# Tuning an antibody against a GspE N-terminal domain

The surface this antibody Fv covers is a patch of helices and loops, mixing hydrophobic and charged side chains, on a Spirochaetota protein containing the N-terminal domain of type II secretion protein GspE. All structures and binding effects here are computed predictions, not experimental findings.

Target: MKKIGELFIENKVLTQKELDSALKIQKSLDVKRPLGEILVDLGLITYDKLINYIDIQLKALEESIR

Starting design: VH: QVQLVQSGAEVKKPGSSVKVSCEASGVTFDIYGDSWVRQAPGQGLEWMGGIAPMFGKANYAQKFQGRVTITADGLTSTVYMELSRLRSEDTAVYFCARGTFDVKTLRLKSVIWGQGTMVTVSA VL: DIQMTQSPSSLSASVGDRVTITCRASQSVKDKLNWYQQKPGKAPSLLIFSASSLYSGVPSRFSGSGSGTDFTLTISSLQPEDFATYYCQQILNQPYTFGQGTKVEIK

Modelled complex:
Amino acid sequence: MKKIGELFIENKVLTQKELDSALKIQKSLDVKRPLGEILVDLGLITYDKLINYIDIQLKALEESIR
Amino acid sequence: QVQLVQSGAEVKKPGSSVKVSCEASGVTFDIYGDSWVRQAPGQGLEWMGGIAPMFGKANYAQKFQGRVTITADGLTSTVYMELSRLRSEDTAVYFCARGTFDVKTLRLKSVIWGQGTMVTVSA
Amino acid sequence: DIQMTQSPSSLSASVGDRVTITCRASQSVKDKLNWYQQKPGKAPSLLIFSASSLYSGVPSRFSGSGSGTDFTLTISSLQPEDFATYYCQQILNQPYTFGQGTKVEIK
Repeated sequence: MKKIGELFIENKVLTQKELDSALKIQKSLDVKRPLGEILVDLGLITYDKLINYIDIQLKALEESIR
Repeated sequence: QVQLVQSGAEVKKPGSSVKVSCEASGVTFDIYGDSWVRQAPGQGLEWMGGIAPMFGKANYAQKFQGRVTITADGLTSTVYMELSRLRSEDTAVYFCARGTFDVKTLRLKSVIWGQGTMVTVSA
Repeated sequence: DIQMTQSPSSLSASVGDRVTITCRASQSVKDKLNWYQQKPGKAPSLLIFSASSLYSGVPSRFSGSGSGTDFTLTISSLQPEDFATYYCQQILNQPYTFGQGTKVEIK
């Protein structure tokens, strides 16, 4: 199962540097927030793109358990 | 306190380009994103595009894709918007705006605006 | 693109009136909705963010409500300085579109 950040790197939606920076920000927050929401709020991805990749991730999981 | 100061008014011929600057005065350690918004005379506000200067990553409204370029210069704390192939319909006041987010919660804290730059496109 | 439709486009009101302006999104924007005030010849200024959060320094007669697709800006008792044009903006998904504006005029 691939994490959403790995999918974004593989599909060249993010650079590794961008992902690493977002993860550092996520770790520094007082309140836990999902990486995808942080990426949208930082302007690194659009909300539509996040939803599309979440759907891809879910479909991949469904296929692996068949 | 951060202020956004834009370059002065410009008069341009159709087919030319304009580059408007937006300089942030003061230092911020908050996370922020900058936008460009225009307003034709007597009309509403239109979002053109934005940039996350921390990452140098710009995004544009489809209407302006291919004609607008937004860049940031971290050394001068300045964001630029360049609009090419100007037409009379591009006559408007162009605003920059900065949304600032709290570093601990990543919640929006403020949106501040530059004073606006009038760009007039006439033959 | 998410379309934002404000209603009404303009209204006339007297000092002391309660004013209600609505903003409808073509699809859910959750609570990612800002309200701005703009006076002639000036830049817009933030009133409400996150649908209902009052920006620092904004008078308490301004309030925002709603989530999803339907949002309301209310001025509980209109003051002379409140005659302006008001805009909503969604900031969920780029392009971060504005409503067409609501002009509040002196009756």

H: and L: mark the antibody's heavy and light chains, each numbered sequentially; unprefixed residues belong to the target. Each candidate is compared with the working design, the best so far.

## 1. L:Y55H

L:Tyr55, in CDR-L2, has no stable contact with the target. Histidine is predicted to boost binding and enters the working design. It makes no stable contact either, so the interface does not explain the gain.

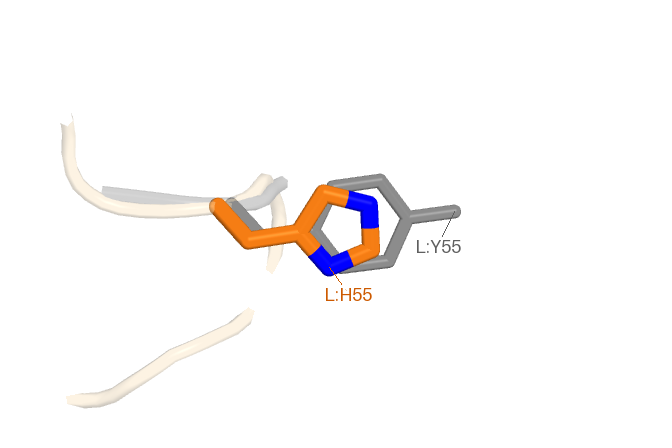
L:Y55H, with no target residue near enough to draw; close-ups show old side chains gray, new ones orange and target residues blue. These views use one predicted model apiece and draw its polar contacts as dashes; a bond that most other predictions lack is treated as absent in the text.

## 2. H:F55E + H:L106I + L:L92F

H:Phe55 (CDR-H2) rests against Glu18, Ser21, Leu42 and Leu44. H:Leu106 (CDR-H3) contacts Leu29, Ile38, Asp41 and Leu42, with a backbone hydrogen bond to Arg33, while L:Leu92 (CDR-L3) meets Tyr47.

The candidate ranks far worse and is dropped. No reliable complex emerges to interpret, though a carboxylate beside Glu18 and two leucines is a plausible liability.

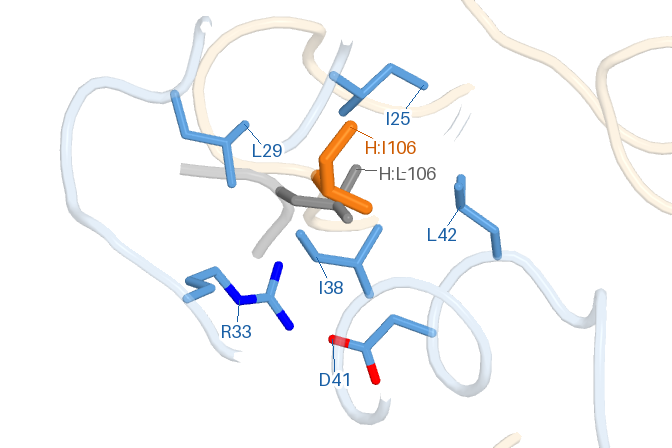
H:L106I with Ile25, Leu29, Arg33, Ile38, Asp41 and Leu42.

## 3. H:K104R + H:R107F

In CDR-H3, H:Lys104 lies against Asp30, their backbones hydrogen-bonded, and H:Arg107 grazes Arg33. The pair outperforms in silico and is carried forward.

H:Arg104 keeps the same contacts, H:Phe107 settles against Arg33, and H:Thr105 now reaches Val31. Replacing a positive charge with a ring may suit the neighboring arginine.

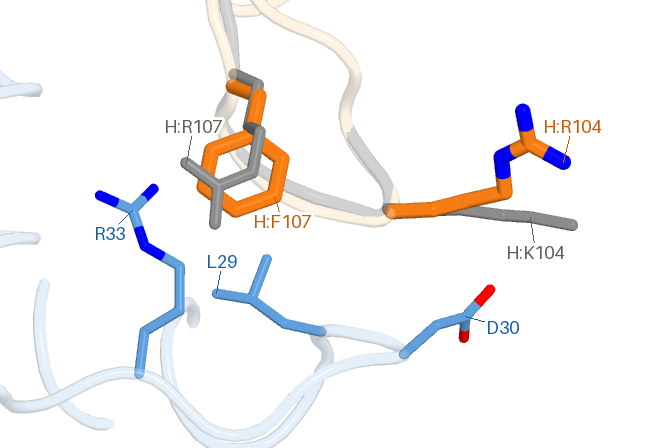
H:K104R + H:R107F with Leu29, Asp30 and Arg33.

## 4. H:R104K

This swap reverses the change at H:104, where arginine contacts Asp30. Computed binding holds steady, and arginine stays. Lysine makes identical contacts, which points to H:Phe107 as the source of the previous gain.

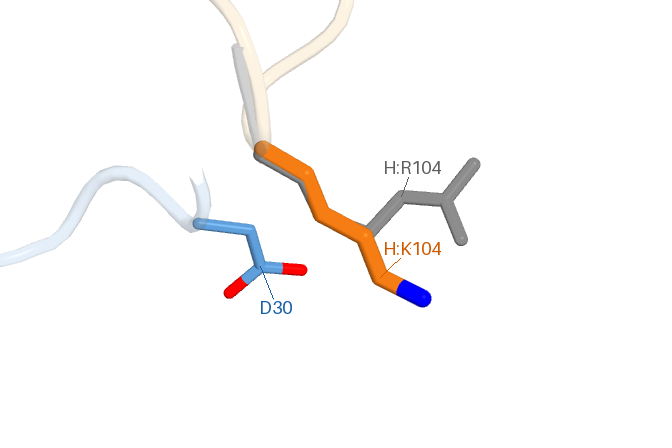
H:R104K beside Asp30.

## 5. H:F107E

H:Phe107 leans on Arg33. With glutamate, computed binding goes down, so phenylalanine remains. Despite its complementary charge, H:Glu107 only brushes Arg33, and H:Thr105 loses Val31. A broad ring seems to serve better here than either charge.

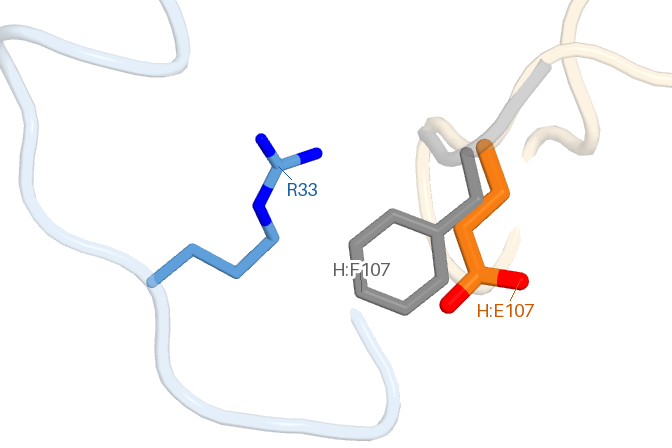
H:F107E beside Arg33.

## 6. H:G33T + H:N59Y + L:D31I

H:Gly33 (CDR-H1) and L:Asp31 (CDR-L1) lack stable target contacts, and H:Asn59 (CDR-H2) now only skims Gly43. The candidate ranks better and becomes the working design.

H:Thr33 meets Leu42, H:Tyr59 hydrogen-bonds to the Leu42 backbone and covers Gly43, and L:Ile31 stays clear. H:Phe55 adds Ala22 and Ile25, and H:Phe101 adds Leu42, although H:Lys57 loses its bond to the Leu44 backbone and H:Leu106 leaves Asp41. Fuller burial of Leu42 may explain the gain, but no single swap can be credited.

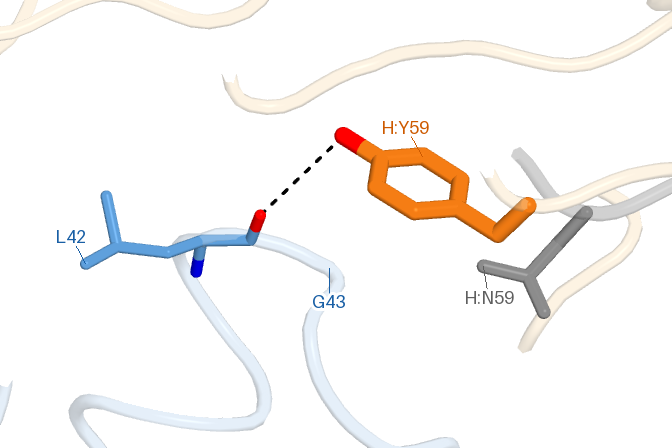
H:N59Y with Leu42 and Gly43.

## 7. H:F55N + H:Y59T + L:K30W

H:Phe55 spans Glu18, Ser21, Ala22, Ile25, Leu42 and Leu44; H:Tyr59 holds Leu42 and Gly43; L:Lys30 (CDR-L1) is at the edge of Tyr47. These swaps are predicted to diminish binding sharply and are discarded.

H:Asn55 hydrogen-bonds to Glu18 but otherwise retains only Leu44. H:Thr59 loses contact, and L:Trp30 just grazes Glu37. The new bond probably cannot repay the lost hydrophobic cover.

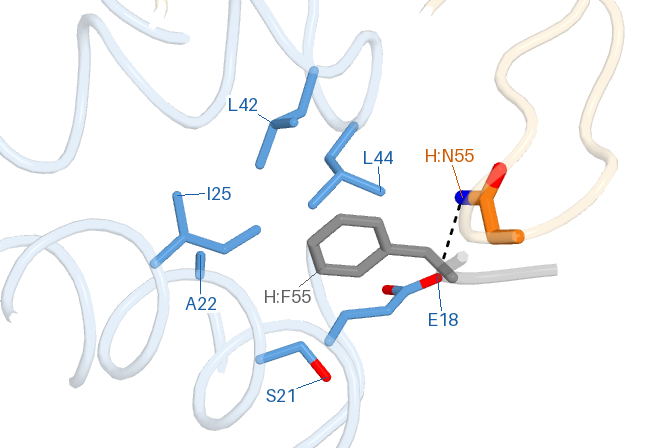
H:F55N with Glu18, Ser21, Ala22, Ile25, Leu42 and Leu44.

## 8. H:F55K + L:N93Y

H:Phe55 occupies the patch between Glu18 and Leu44. L:Asn93 (CDR-L3) lies against Tyr47 and Asp48, hydrogen-bonding to both backbones and the Asp48 side chain. The pair underperforms heavily in silico and is set aside.

H:Lys55 finds no stable partner, while L:Tyr93 touches Tyr47, Asp48 and Ile51 without hydrogen bonds. Either loss could be responsible.

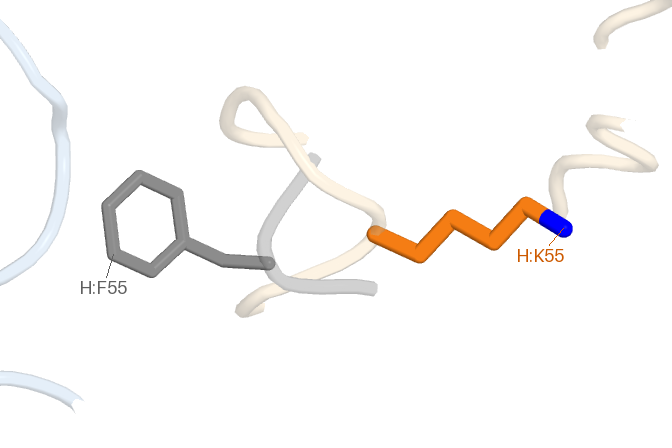
H:F55K with the old binder overlaid on the new pose and no target residue near enough to draw.

## 9. H:T33A + H:F55I + L:K30T

H:Thr33 and H:Phe55 both contact Leu42, and L:Lys30 skims Tyr47. Computed binding goes down steeply, leaving the working design unchanged.

H:Ala33 hardly reaches Leu42, H:Ile55 gives up Ala22 and Leu42, and L:Thr30 makes no contact. H:Ile31 and H:Leu106 also leave Ile25. These losses may add up, as isoleucine itself remains hydrophobic.

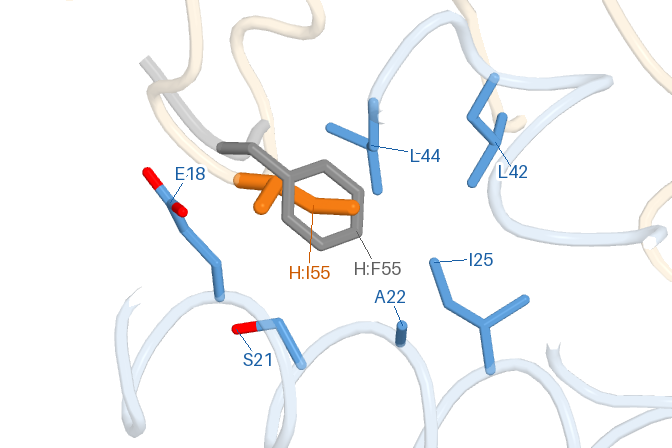
H:F55I with Glu18, Ser21, Ala22, Ile25, Leu42 and Leu44.

## 10. H:M54T + H:R104S

H:Met54 (CDR-H2) touches Ile25, and H:Arg104 touches Asp30. The candidate ranks about level and is not adopted. H:Thr54 loses Ile25, suggesting that this contact is dispensable, while H:Ser104 keeps the backbone bond, which needs no particular side chain.

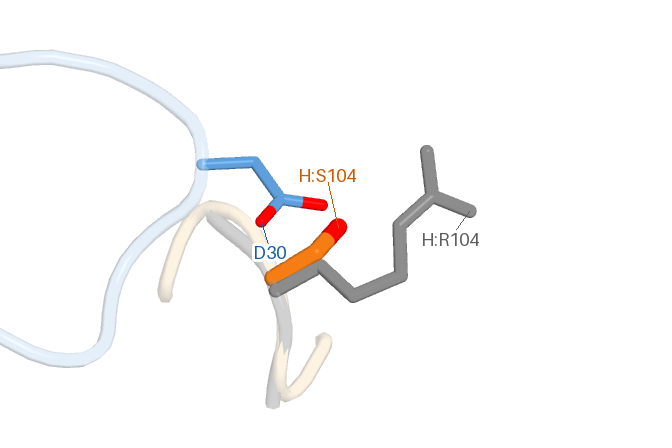
H:R104S beside Asp30.

## 11. H:F55V

Here H:Phe55, stretching from Glu18 to Leu44, changes alone. Predicted binding is essentially unchanged, and phenylalanine is retained.

H:Val55 keeps Glu18, Ser21 and Leu44. H:Ile31 loses Ile25, but H:Lys57 gains Leu14, L:Lys30 hydrogen-bonds to Tyr47, and L:Lys32 no longer crowds the like-charged Arg33. These adjustments may compensate. A ring is apparently optional, so candidate 9 cannot be blamed simply on its removal.

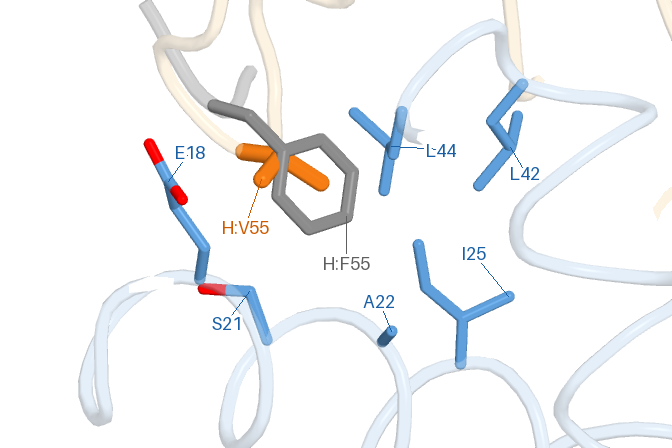
H:F55V with Glu18, Ser21, Ala22, Ile25, Leu42 and Leu44.

## 12. H:R104Y

H:Arg104 pairs with Asp30 through the backbone. Tyrosine neither outperforms nor underperforms in silico, so arginine stays. The contacts persist, again suggesting that the main chain does the work.

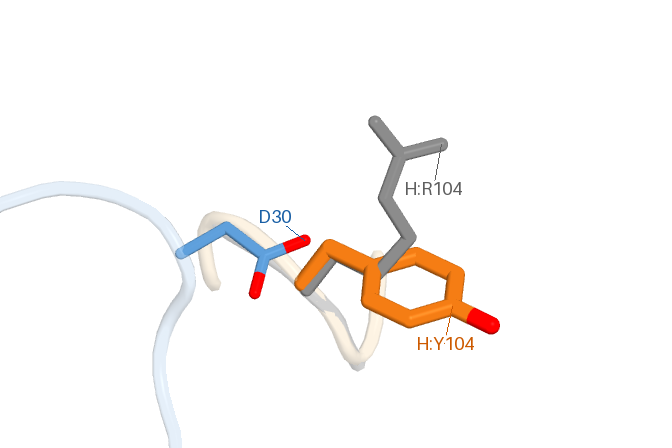
H:R104Y beside Asp30.

## 13. L:L92Y + L:N93L

L:Leu92 sits against Tyr47, and L:Asn93 hydrogen-bonds to Tyr47 and Asp48. This candidate ranks much worse and is abandoned.

L:Tyr92 gains a hydrogen bond to Tyr47, but L:Leu93 merely touches that residue. H:Tyr59 and H:Phe101 also lose interactions with Leu42. Leucine cannot reproduce the asparagine amide's bonds, a likely contributor.

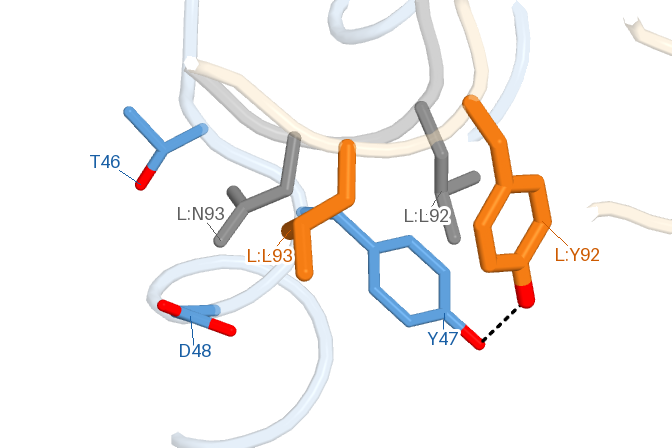
L:L92Y + L:N93L with Thr46, Tyr47 and Asp48.

## 14. H:A52T + H:F55D

H:Ala52 (CDR-H2) lightly touches Leu42 and Leu44, both also contacted by H:Phe55. Computed binding goes far down, and neither swap is kept.

H:Thr52 meets Leu44, but H:Asp55 shifts to Lys17 and Glu18, and the Leu42 interactions of H:Tyr59 and H:Phe101 disappear. Repulsion from Glu18 and lost hydrophobic contact are plausible causes.

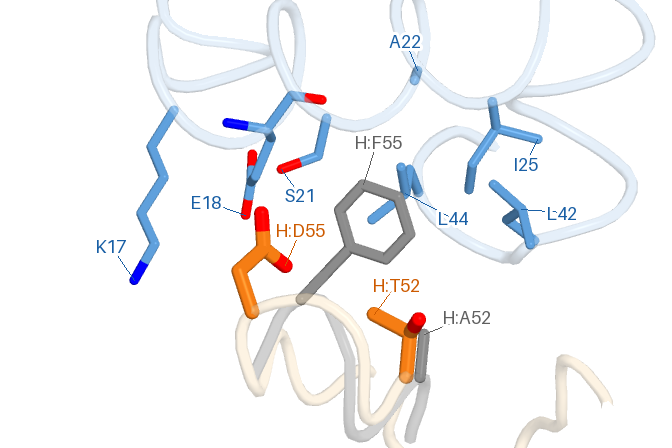
H:A52T + H:F55D with Lys17, Glu18, Ser21, Ala22, Ile25, Leu42 and Leu44.

## 15. L:Q94I

In the working design, L:Gln94 (CDR-L3) hydrogen-bonds to the Gly43 backbone and rests on Thr46. Isoleucine is predicted to diminish binding, so glutamine remains.

L:Ile94 keeps Thr46 but loses the bond, and heavy-chain contacts with Glu18, Ile25 and Leu42 thin out. The amide may help hold both chains in position.

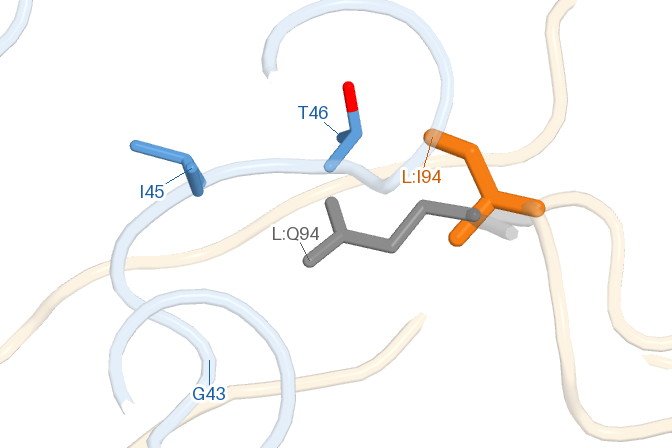
L:Q94I with Gly43, Ile45 and Thr46.

## 16. H:M54F + H:F55D + H:K57W

In CDR-H2, H:Met54 touches Ile25, H:Phe55 covers the adjoining patch, and H:Lys57 contacts Leu44 and forms a salt bridge with Glu18. The trio ranks far worse and goes no further.

H:Phe54 takes over Ser21, Ile25, Leu42 and Leu44. H:Asp55 hydrogen-bonds to Thr15 and pairs with Lys17 but sits near Glu18, which H:Trp57 only grazes. H:Tyr59 and L:Gln94 lose their bonds to the target backbone. Trading Glu18's positive partner for a negative neighbor probably contributes.

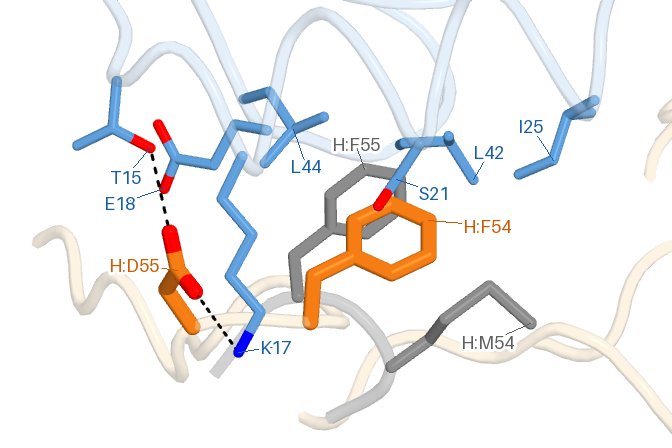
H:M54F + H:F55D with Thr15, Lys17, Glu18, Ser21, Ile25, Leu42 and Leu44.

## 17. H:T33L + L:K32H + L:Q94W

H:Thr33 touches Leu42, L:Lys32 (CDR-L1) forms a salt bridge with Asp41 near Arg33, and L:Gln94 bonds to Gly43. The candidate underperforms by a wide margin in silico and is dropped.

H:Leu33 covers Leu42 and Gly43, and L:Trp94 covers Gly43 and Thr46, but L:His32 makes no stable contact. The salt bridge and the hydrogen bonds of L:Gln94 and H:Tyr59 vanish, losses that added bulk seemingly cannot offset.

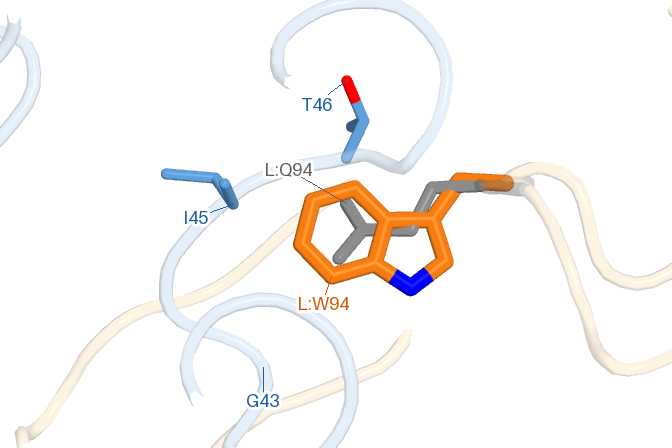
L:Q94W with Gly43, Ile45 and Thr46.

## The resulting design

Candidate 6 is the overall best, carrying H:G33T + H:N59Y + H:K104R + H:R107F + L:D31I + L:Y55H. It ranks far better than the starting design, with a confidently predicted interface.

Final design: VH: QVQLVQSGAEVKKPGSSVKVSCEASGVTFDIYTDSWVRQAPGQGLEWMGGIAPMFGKAYYAQKFQGRVTITADGLTSTVYMELSRLRSEDTAVYFCARGTFDVRTLFLKSVIWGQGTMVTVSA VL: DIQMTQSPSSLSASVGDRVTITCRASQSVKIKLNWYQQKPGKAPSLLIFSASSLHSGVPSRFSGSGSGTDFTLTISSLQPEDFATYYCQQILNQPYTFGQGTKVEIK

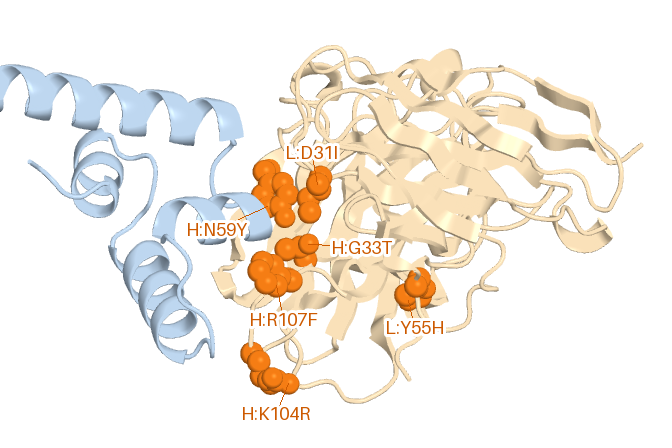
The final complex, with the target pale blue, the binder pale orange and side chains changed from the start as orange spheres.

## What this target wants

The predictions favor close cover of the hydrophobic surface around Ile25, Leu42 and Leu44, supplied by H:Thr33, H:Phe55, H:Tyr59, H:Phe101 and H:Leu106. H:55 accepts phenylalanine or valine, whereas every candidate with a polar or charged residue there ranks far worse, always alongside other swaps. Against Arg33, phenylalanine at H:107 is preferred to either charge.

Around that core, the predictions favor side chains that hydrogen-bond to the target's backbone: H:Tyr59 to Leu42, L:Gln94 to Gly43, and L:Asn93 to Tyr47 and Asp48. H:Lys57 and L:Lys32 pair with Glu18 and Asp41, though neither is tested alone. H:104 is permissive, and H:54 appears to tolerate threonine. The swaps to avoid are those that put an acid beside Glu18, uncover Leu42 at several points, or trade the CDR-L3 amides for hydrophobic bulk.